The part of the target this binder covers is a mostly greasy patch, built from the exposed faces of two helices and the loops around them, with a few polar and charged groups at its edges. The target is a bacterial macro domain-containing protein; macro domains are best known for binding ADP-ribose. Every structure and every ranking described here is computed, and nothing has been measured, so whether any of these designs really binds is unknown.

The target sequence is: MAAVSPLGMKLKPVEKKINQTVLRLAQGDLTAMAVDAFVFYAREDLVIGSGFGTAIQMRAGVAVKNELARIGALPLGEAVITGAGLMTPKHIIHANGPKFQESDLEKKLTRTVAAALKVANDNNLVTLAFPPMGAGFYGIPLDLCARVMTDTIKTFVQGGTSLREITICVMDGREFGPFQKLIESI

The binder is a minibinder of 65 residues, folded as three helices, and it starts as: MNEKDLQIFKNSIKDTKKQGKEKMYEELSKYVIEFAKLIKSGKASEEEKKKVYDKIMYVQIFKMR

Structure prediction before any mutation:
């Protein structure tokens, strides 16, 4: 299954070392990255029938859907790990985060990002990739997403972790800019 | 790239509409309709089908995260 390339301008990756971990900002197809896991912004019912979930369903094969069915449900602010079926990444970390309409949005999103990092660390993963958590389908403002993600990742890795590389995987310049500004200021 | 793929894409746009994501529904529907025409014609090349298939996947992978 071939990777889908971003259609926009090619952007030079940004890197920042924090403790023993490199935080990387890059364009790319999350489902085709050579990482131990990528994070998927999941529904409470763990259904993967639309949007990015459809791409996972088509690229992973049935194995991921079957694993999710056995798990059943995932409360807000929690995360679980599955295999990735036939995809290049080894695992998917499914993390249930808030929608734009929810109260305490920043706190809830922070809990969700932290939960994904904890699951990765508890499974001794070395490389992890994130989308802009919640900033697409679920309507989280990009500037809030970028601030929460960079702050949460920074705090987590400063506390020590097996993770050596964390990539925030974006589509284009519009997504890249807010993250670049925050990462460079660390 | 076949009728099974088309059915999965049709289910995806139904769920997108059900969740009230009208702007994403409109963009995705445009490409799925184009894909359906190619599949139903019975005469489209694999390259023609792949071009539209990849547009659908791009929207799902990058814009609907």

Three target regions matter most. The first is a helix carrying Phe52, Thr54, Ala55, Met58 and Arg59, with Ser50 and Gly51 in the loop just before it. The second is a greasy pocket made by the loop residues Val4, Ser5, Pro6 and Leu7, together with Gly28, Asp29 and Met171. The third is the loop around Phe137, with Glu175 nearby on another helix. Binder helix 1 lies along the first region, helix 3 reaches from the first into the second, and the binder's C-terminal end sits between the first and the third. Each round makes one edit to the best design so far, called the baseline, and compares the result with it.

The first round tries Y58H, on helix 3 of the binder. It ranks worse, so the baseline stays as it is. In the baseline, the Tyr58 ring rests against the target's Val4, Pro6 and Leu7. His58 holds no lasting contact with the target, and nearby binder residues loosen too: Phe62 loses Gly28 and Arg65 loses Pro131. A likely reason is that histidine is smaller and more polar than tyrosine, which suits a greasy pocket less well.

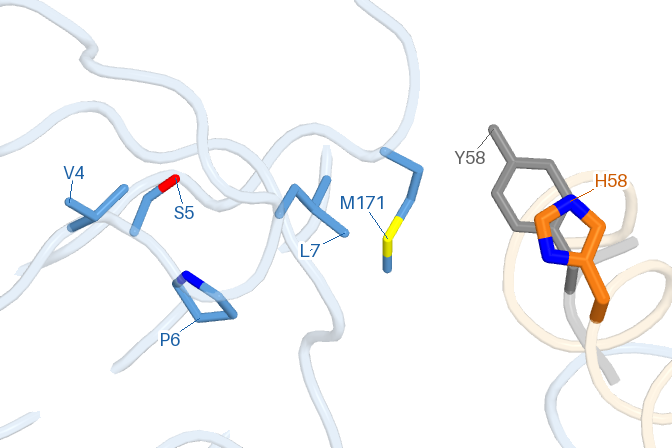
Close-up of Y58H near the target's Val4, Ser5, Pro6, Leu7 and Met171, with the old side chain in gray, the new one in orange and the target's residues in blue. These views use one predicted model apiece and draw its polar contacts as dashes; the description keeps to bonds found in a majority of the models.

Next comes Y53L, near the start of helix 3. This edit is predicted to impair binding severely, and it is not kept. Tyr53 sits against the target's Met58, a long, flexible, greasy side chain. With leucine there, the prediction no longer settles on a trustworthy arrangement of the two proteins, so there are no new contacts to read. Leucine is also greasy, so the loss may come from giving up the larger aromatic ring.

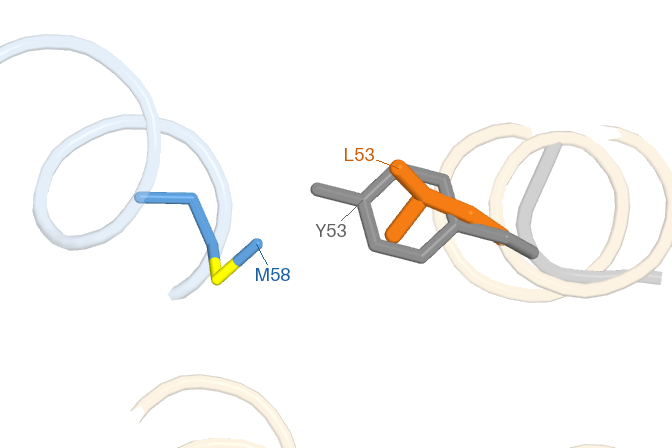
Close-up of Y53L beside the target's Met58.

The third round turns to helix 2 with M24Y. The edited design ranks better and becomes the new baseline. Met24 touches the target's Phe137, and so does Tyr24; the list of contacts is otherwise the same. What changes is the kind of side chain, with a broad aromatic ring now facing another aromatic ring. That may be the source of the gain, though the contacts alone don't prove it.

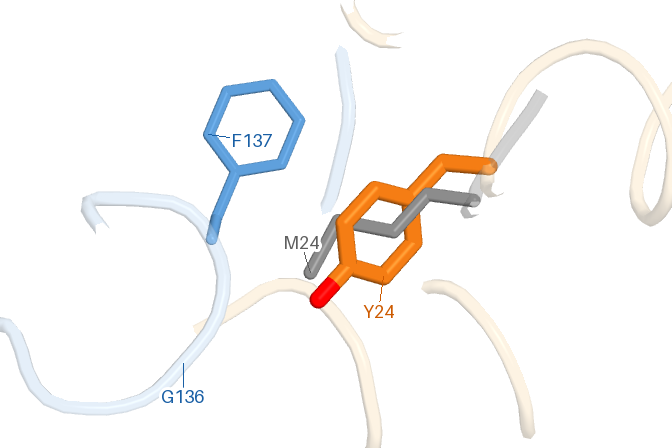
Close-up of M24Y next to the target's Gly136 and Phe137.

On helix 1, S12A is the edit for round four. It ranks about level with the baseline, which is left unchanged. Ser12 forms a hydrogen bond to the target's Thr54 and also touches it. Ala12 keeps the touch but has no hydroxyl, so the hydrogen bond goes. Elsewhere, the binder's Tyr58 picks up Leu7. The even result suggests that the serine's single hydrogen bond adds little here.

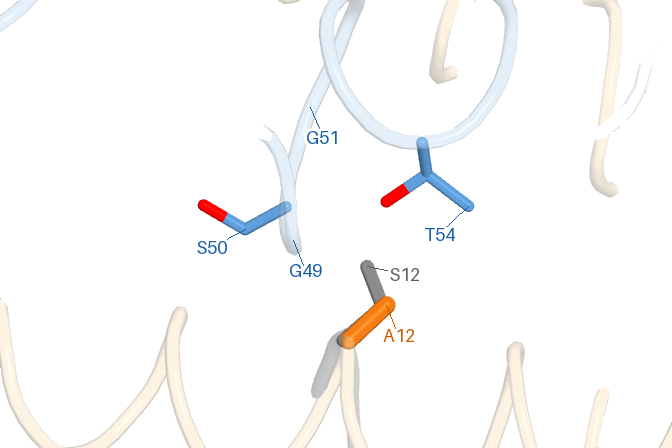
Close-up of S12A near the target's Gly49, Ser50, Gly51 and Thr54.

The same position is edited again in round five, this time as S12D. The change is predicted to stabilize the complex, and it is carried forward. Asp12 keeps the hydrogen bond to the target's Thr54, adds one to the backbone of Gly51, and also touches Ser50. Other contacts shift in both directions. Tyr24 and Tyr58 of the binder gain hydrogen bonds to the backbones of Phe137 and Leu7, while Asp15 loses its salt bridge with Arg43, Gln19 loses touch with Phe137, and Arg65 loses a backbone-to-backbone hydrogen bond with Phe137. The likeliest local reason is that a charged carboxylate can hold more hydrogen bonds than a hydroxyl in this polar corner.

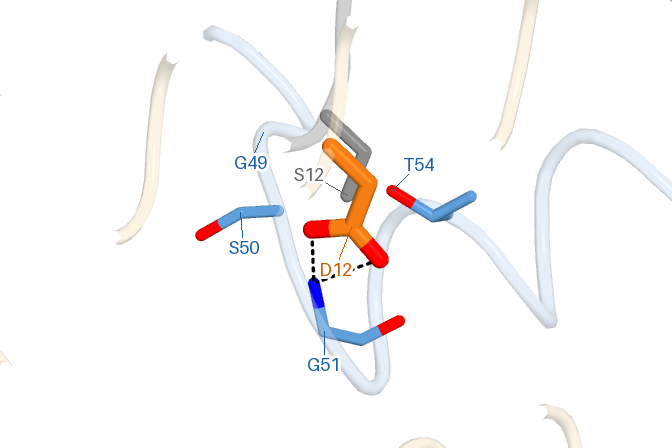
Close-up of S12D near the target's Gly49, Ser50, Gly51 and Thr54.

Round six goes back to helix 3 with Y58S. It ranks far worse, and the baseline stands. By now Tyr58 touches the target's Val4, Pro6, Leu7 and Met171 and makes a hydrogen bond to the backbone of Leu7. Ser58 keeps none of this. Its neighbor Ile61 also loses Val4, Asp29 and Phe52, and the contacts regained near Phe137 by Gln19 and Arg65 don't make up for it. Serine is small and polar, so it probably leaves this greasy pocket poorly filled.

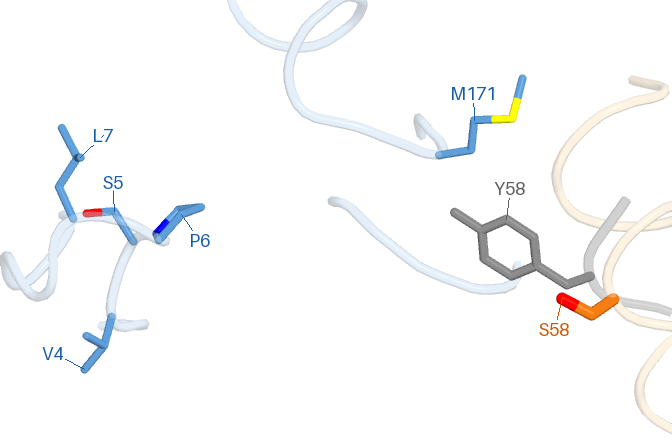
Close-up of Y58S near the target's Val4, Ser5, Pro6, Leu7 and Met171.

Q60L, also on helix 3, is the edit in round seven. Binding is predicted to improve, and the edited design becomes the baseline. Gln60 lies against the target's Gly51 and Thr54, while its backbone pairs with that of Phe52. Leu60 keeps all of these contacts. Around it, the binder's Met57 moves from Arg59 to Met58, and Ile61 loses Phe52. Since glutamine's side chain makes no hydrogen bond to the target here, a plausible reason for the gain is that leucine can sit against the surface without burying a polar amide.

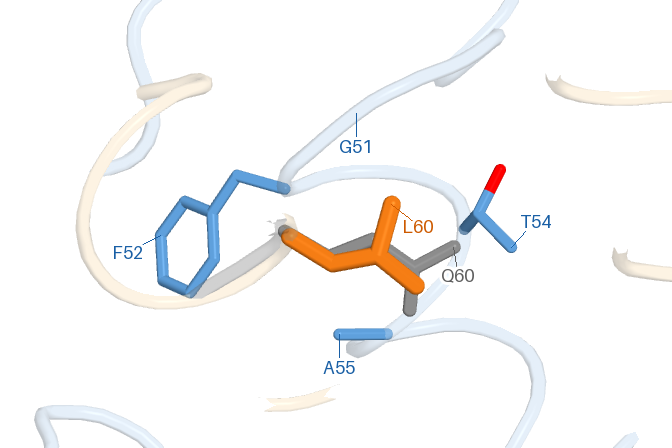
Close-up of Q60L near the target's Gly51, Phe52, Thr54 and Ala55.

One position along, round eight tests I61Y. This is predicted to destabilize the complex strongly, and the edit is dropped. Ile61 nestles against the target's Val4, Asp29 and Ala55. Tyr61 gains hydrogen bonds to Asp29 and to the backbone of Leu30, and it touches Phe52 and Arg59 as well, but it loses Val4. The binder's Tyr58 then loses Val4 and Pro6, and Tyr24 loses its hydrogen bond to the backbone of Phe137. The longer contact list of the new residue is therefore a poor guide to the outcome. Tyrosine is much bulkier than isoleucine, and it may simply be too large for this spot.

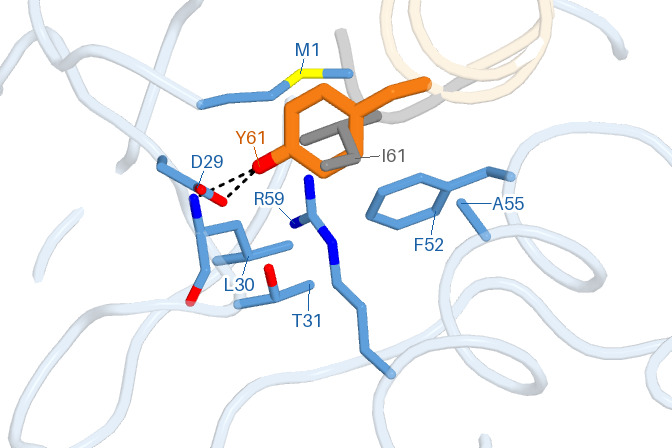
Close-up of I61Y near the target's Met1, Asp29, Leu30, Thr31, Phe52, Ala55 and Arg59.

In round nine the edit is D15P, within helix 1. The design ranks far worse, and the baseline is unchanged. Asp15 makes a hydrogen bond to the target's Ser50 and rests against it; Pro15 has no lasting contact with the target. Gln19, further along the same helix, also loses its hydrogen bond to Ser50. Proline lacks the acid group, and it also tends to disrupt a helix when placed inside one. Either could explain the drop, and this edit can't separate them.

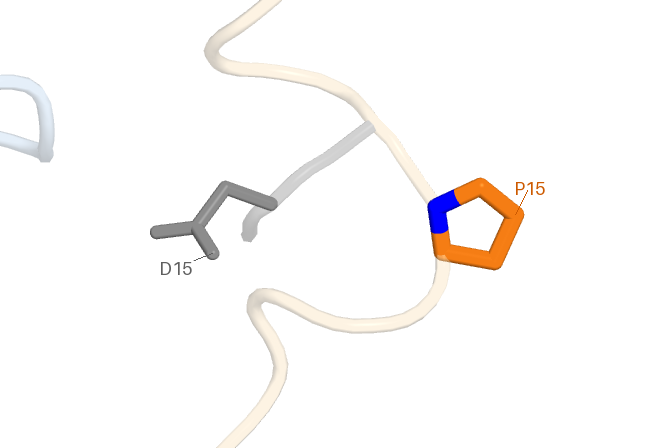
Close-up of D15P, with the old binder laid onto the new pose and no target residue close enough to be drawn.

Y58V brings round ten back to the pocket beneath helix 3. Its predicted effect is a large loss of binding, so the baseline remains. Val58 is greasy, like much of the pocket, yet it keeps none of tyrosine's contacts with the target's Val4, Pro6, Leu7 and Met171. Phe62 loses Pro6 as well, and Tyr24 loses its hydrogen bonds to the backbones of Gly136 and Phe137. Valine is far smaller than tyrosine, which suggests that greasiness without size is not enough here.

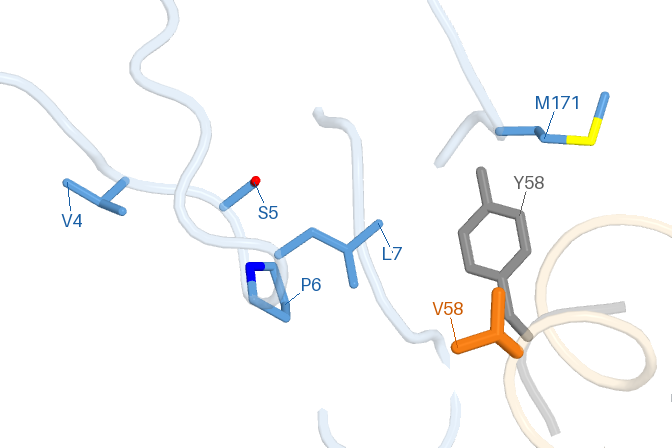
Close-up of Y58V near the target's Val4, Ser5, Pro6, Leu7 and Met171.

Round eleven reverses a charge at the binder's C-terminal end with R65E. It ranks far worse and is not adopted. Arg65 forms a salt bridge with the target's Glu175, makes a hydrogen bond to the backbone of Cys169, and touches Phe52 and Pro131. With Glu65, the prediction gives no arrangement that can be trusted, so its contacts can't be read. The simplest explanation is that two negative charges now face each other where opposite charges used to pair.

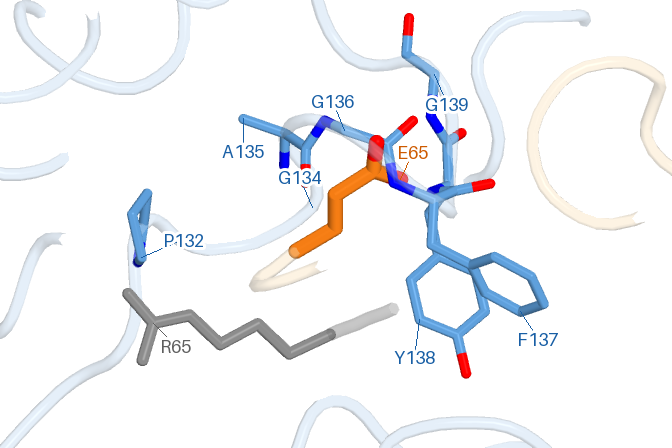
Close-up of R65E, with the variant laid onto the earlier design's pose, near the target's Pro132, Gly134, Ala135, Gly136, Phe137, Tyr138 and Gly139.

For round twelve, the edit is F62M, near the end of helix 3. The predicted binding is about the same, and the baseline is kept. Phe62 reaches the target's Val4, Ser5, Pro6, Gly28, Asp29 and Met171. Met62 keeps Gly28, Asp29 and Met171 and adds Leu7, but loses the others, and Tyr58 loses Val4 and Pro6. Methionine is also large and greasy, which may be why the design tolerates the swap.

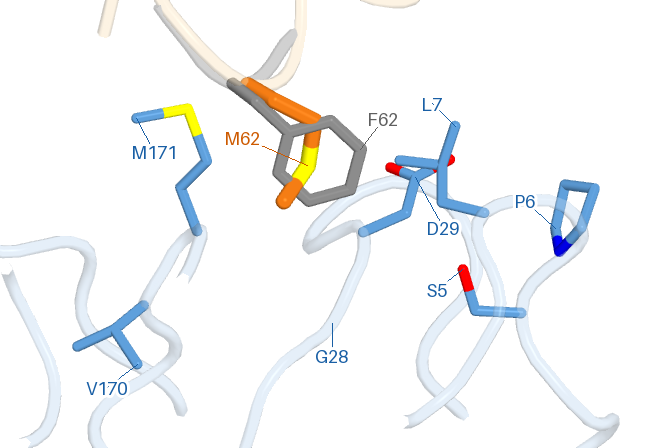
Close-up of F62M near the target's Ser5, Pro6, Leu7, Gly28, Asp29, Val170 and Met171.

Y58F, in round thirteen, removes only the hydroxyl from Tyr58. The result ranks level with the baseline, near enough, and the tyrosine stays. Phe58 still touches the target's Pro6 and Met171, but loses Val4, Leu7 and the hydrogen bond to Leu7's backbone. Changes elsewhere are mixed, with contacts to Phe137 both won and lost. The ring, which both residues share, seems to matter more than the hydroxyl.

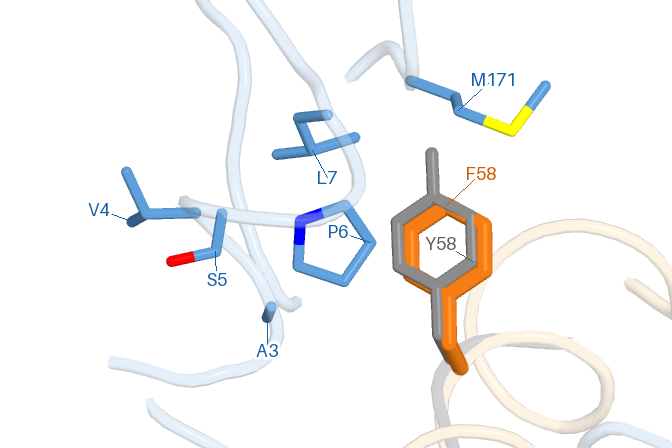
Close-up of Y58F near the target's Ala3, Val4, Ser5, Pro6, Leu7 and Met171.

Round fourteen returns to position 53 with Y53I. The complex is predicted to be much less stable, and the baseline is unaltered. Tyr53 now touches the target's Met1 as well as Met58, and Ile53 holds on to neither. Tyr24 also loses its hydrogen bond to the backbone of Phe137. As with leucine, a greasy side chain without an aromatic ring appears to be a poor substitute.

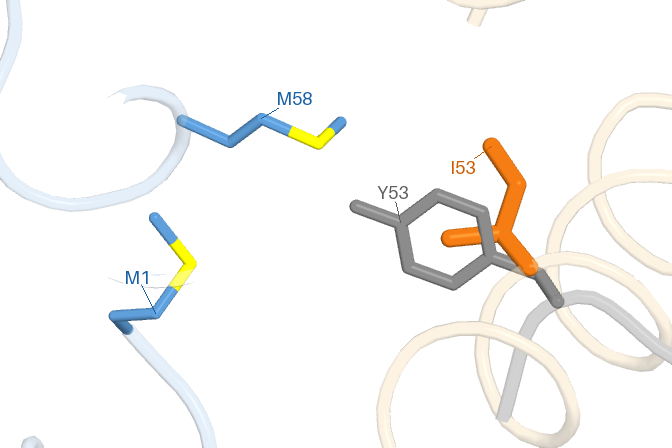
Close-up of Y53I near the target's Met1 and Met58.

In round fifteen, I8K places a charge on helix 1. It ranks far worse, leaving the baseline in place. Ile8 sits against the target's Met58; Lys8 has no lasting contact, and the whole binder shifts on the target. Tyr58 loses Val4 and Phe62 loses Pro6 along the way. A positive charge is a poor partner for a greasy methionine, which probably accounts for at least part of the loss.

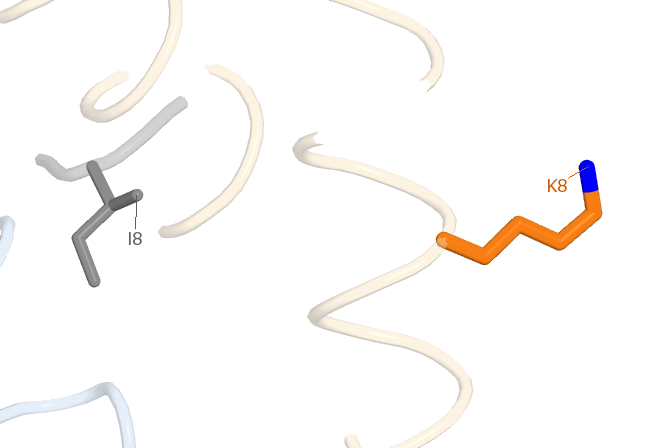
Close-up of I8K, with the old binder laid onto the new pose and no target residue close enough to be drawn.

The best design overall is therefore the starting binder with M24Y + S12D + Q60L, and it ranks far better than the start: MNEKDLQIFKNDIKDTKKQGKEKYYEELSKYVIEFAKLIKSGKASEEEKKKVYDKIMYVLIFKMR

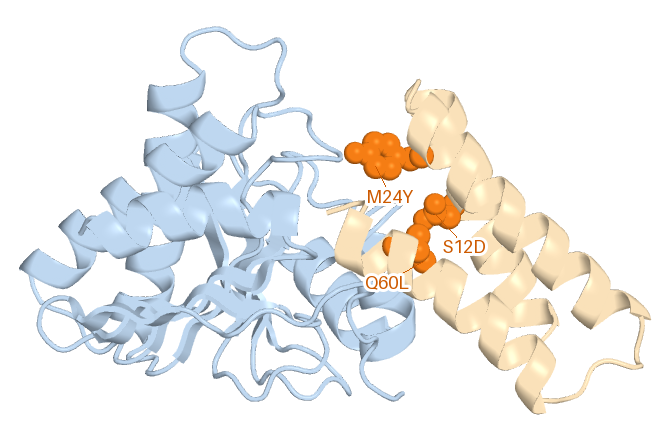
The whole final complex, with the target in pale blue, the binder in pale orange and the side chains that differ from the start as orange spheres.

What does this target want from a binder? Over the pocket formed by Val4, Pro6, Leu7 and Met171, the predictions favor a large aromatic side chain at position 58. Phenylalanine does about as well as tyrosine, while histidine, serine and valine all fall short. Position 62 beside it accepts either phenylalanine or methionine, and position 61 favors isoleucine over the bulkier tyrosine.

Against Met58, the predictions favor tyrosine at position 53 over leucine or isoleucine, and a greasy residue rather than lysine at position 8. Around Ser50, Gly51 and Thr54, they favor aspartate at position 12, where serine and alanine rank about equally, and leucine over glutamine at position 60. Aspartate at position 15 is also worth keeping, although proline is too disruptive a test to show what its acid group contributes. Facing Phe137, tyrosine is favored over methionine at position 24, and near Glu175 the positive charge at position 65 should not be reversed.

The main things to avoid are small or polar side chains in the greasy pocket, a charge against Met58, and proline within helix 1. Other contact positions, such as Phe9, Lys21 and Met57, were never varied, so their importance remains open.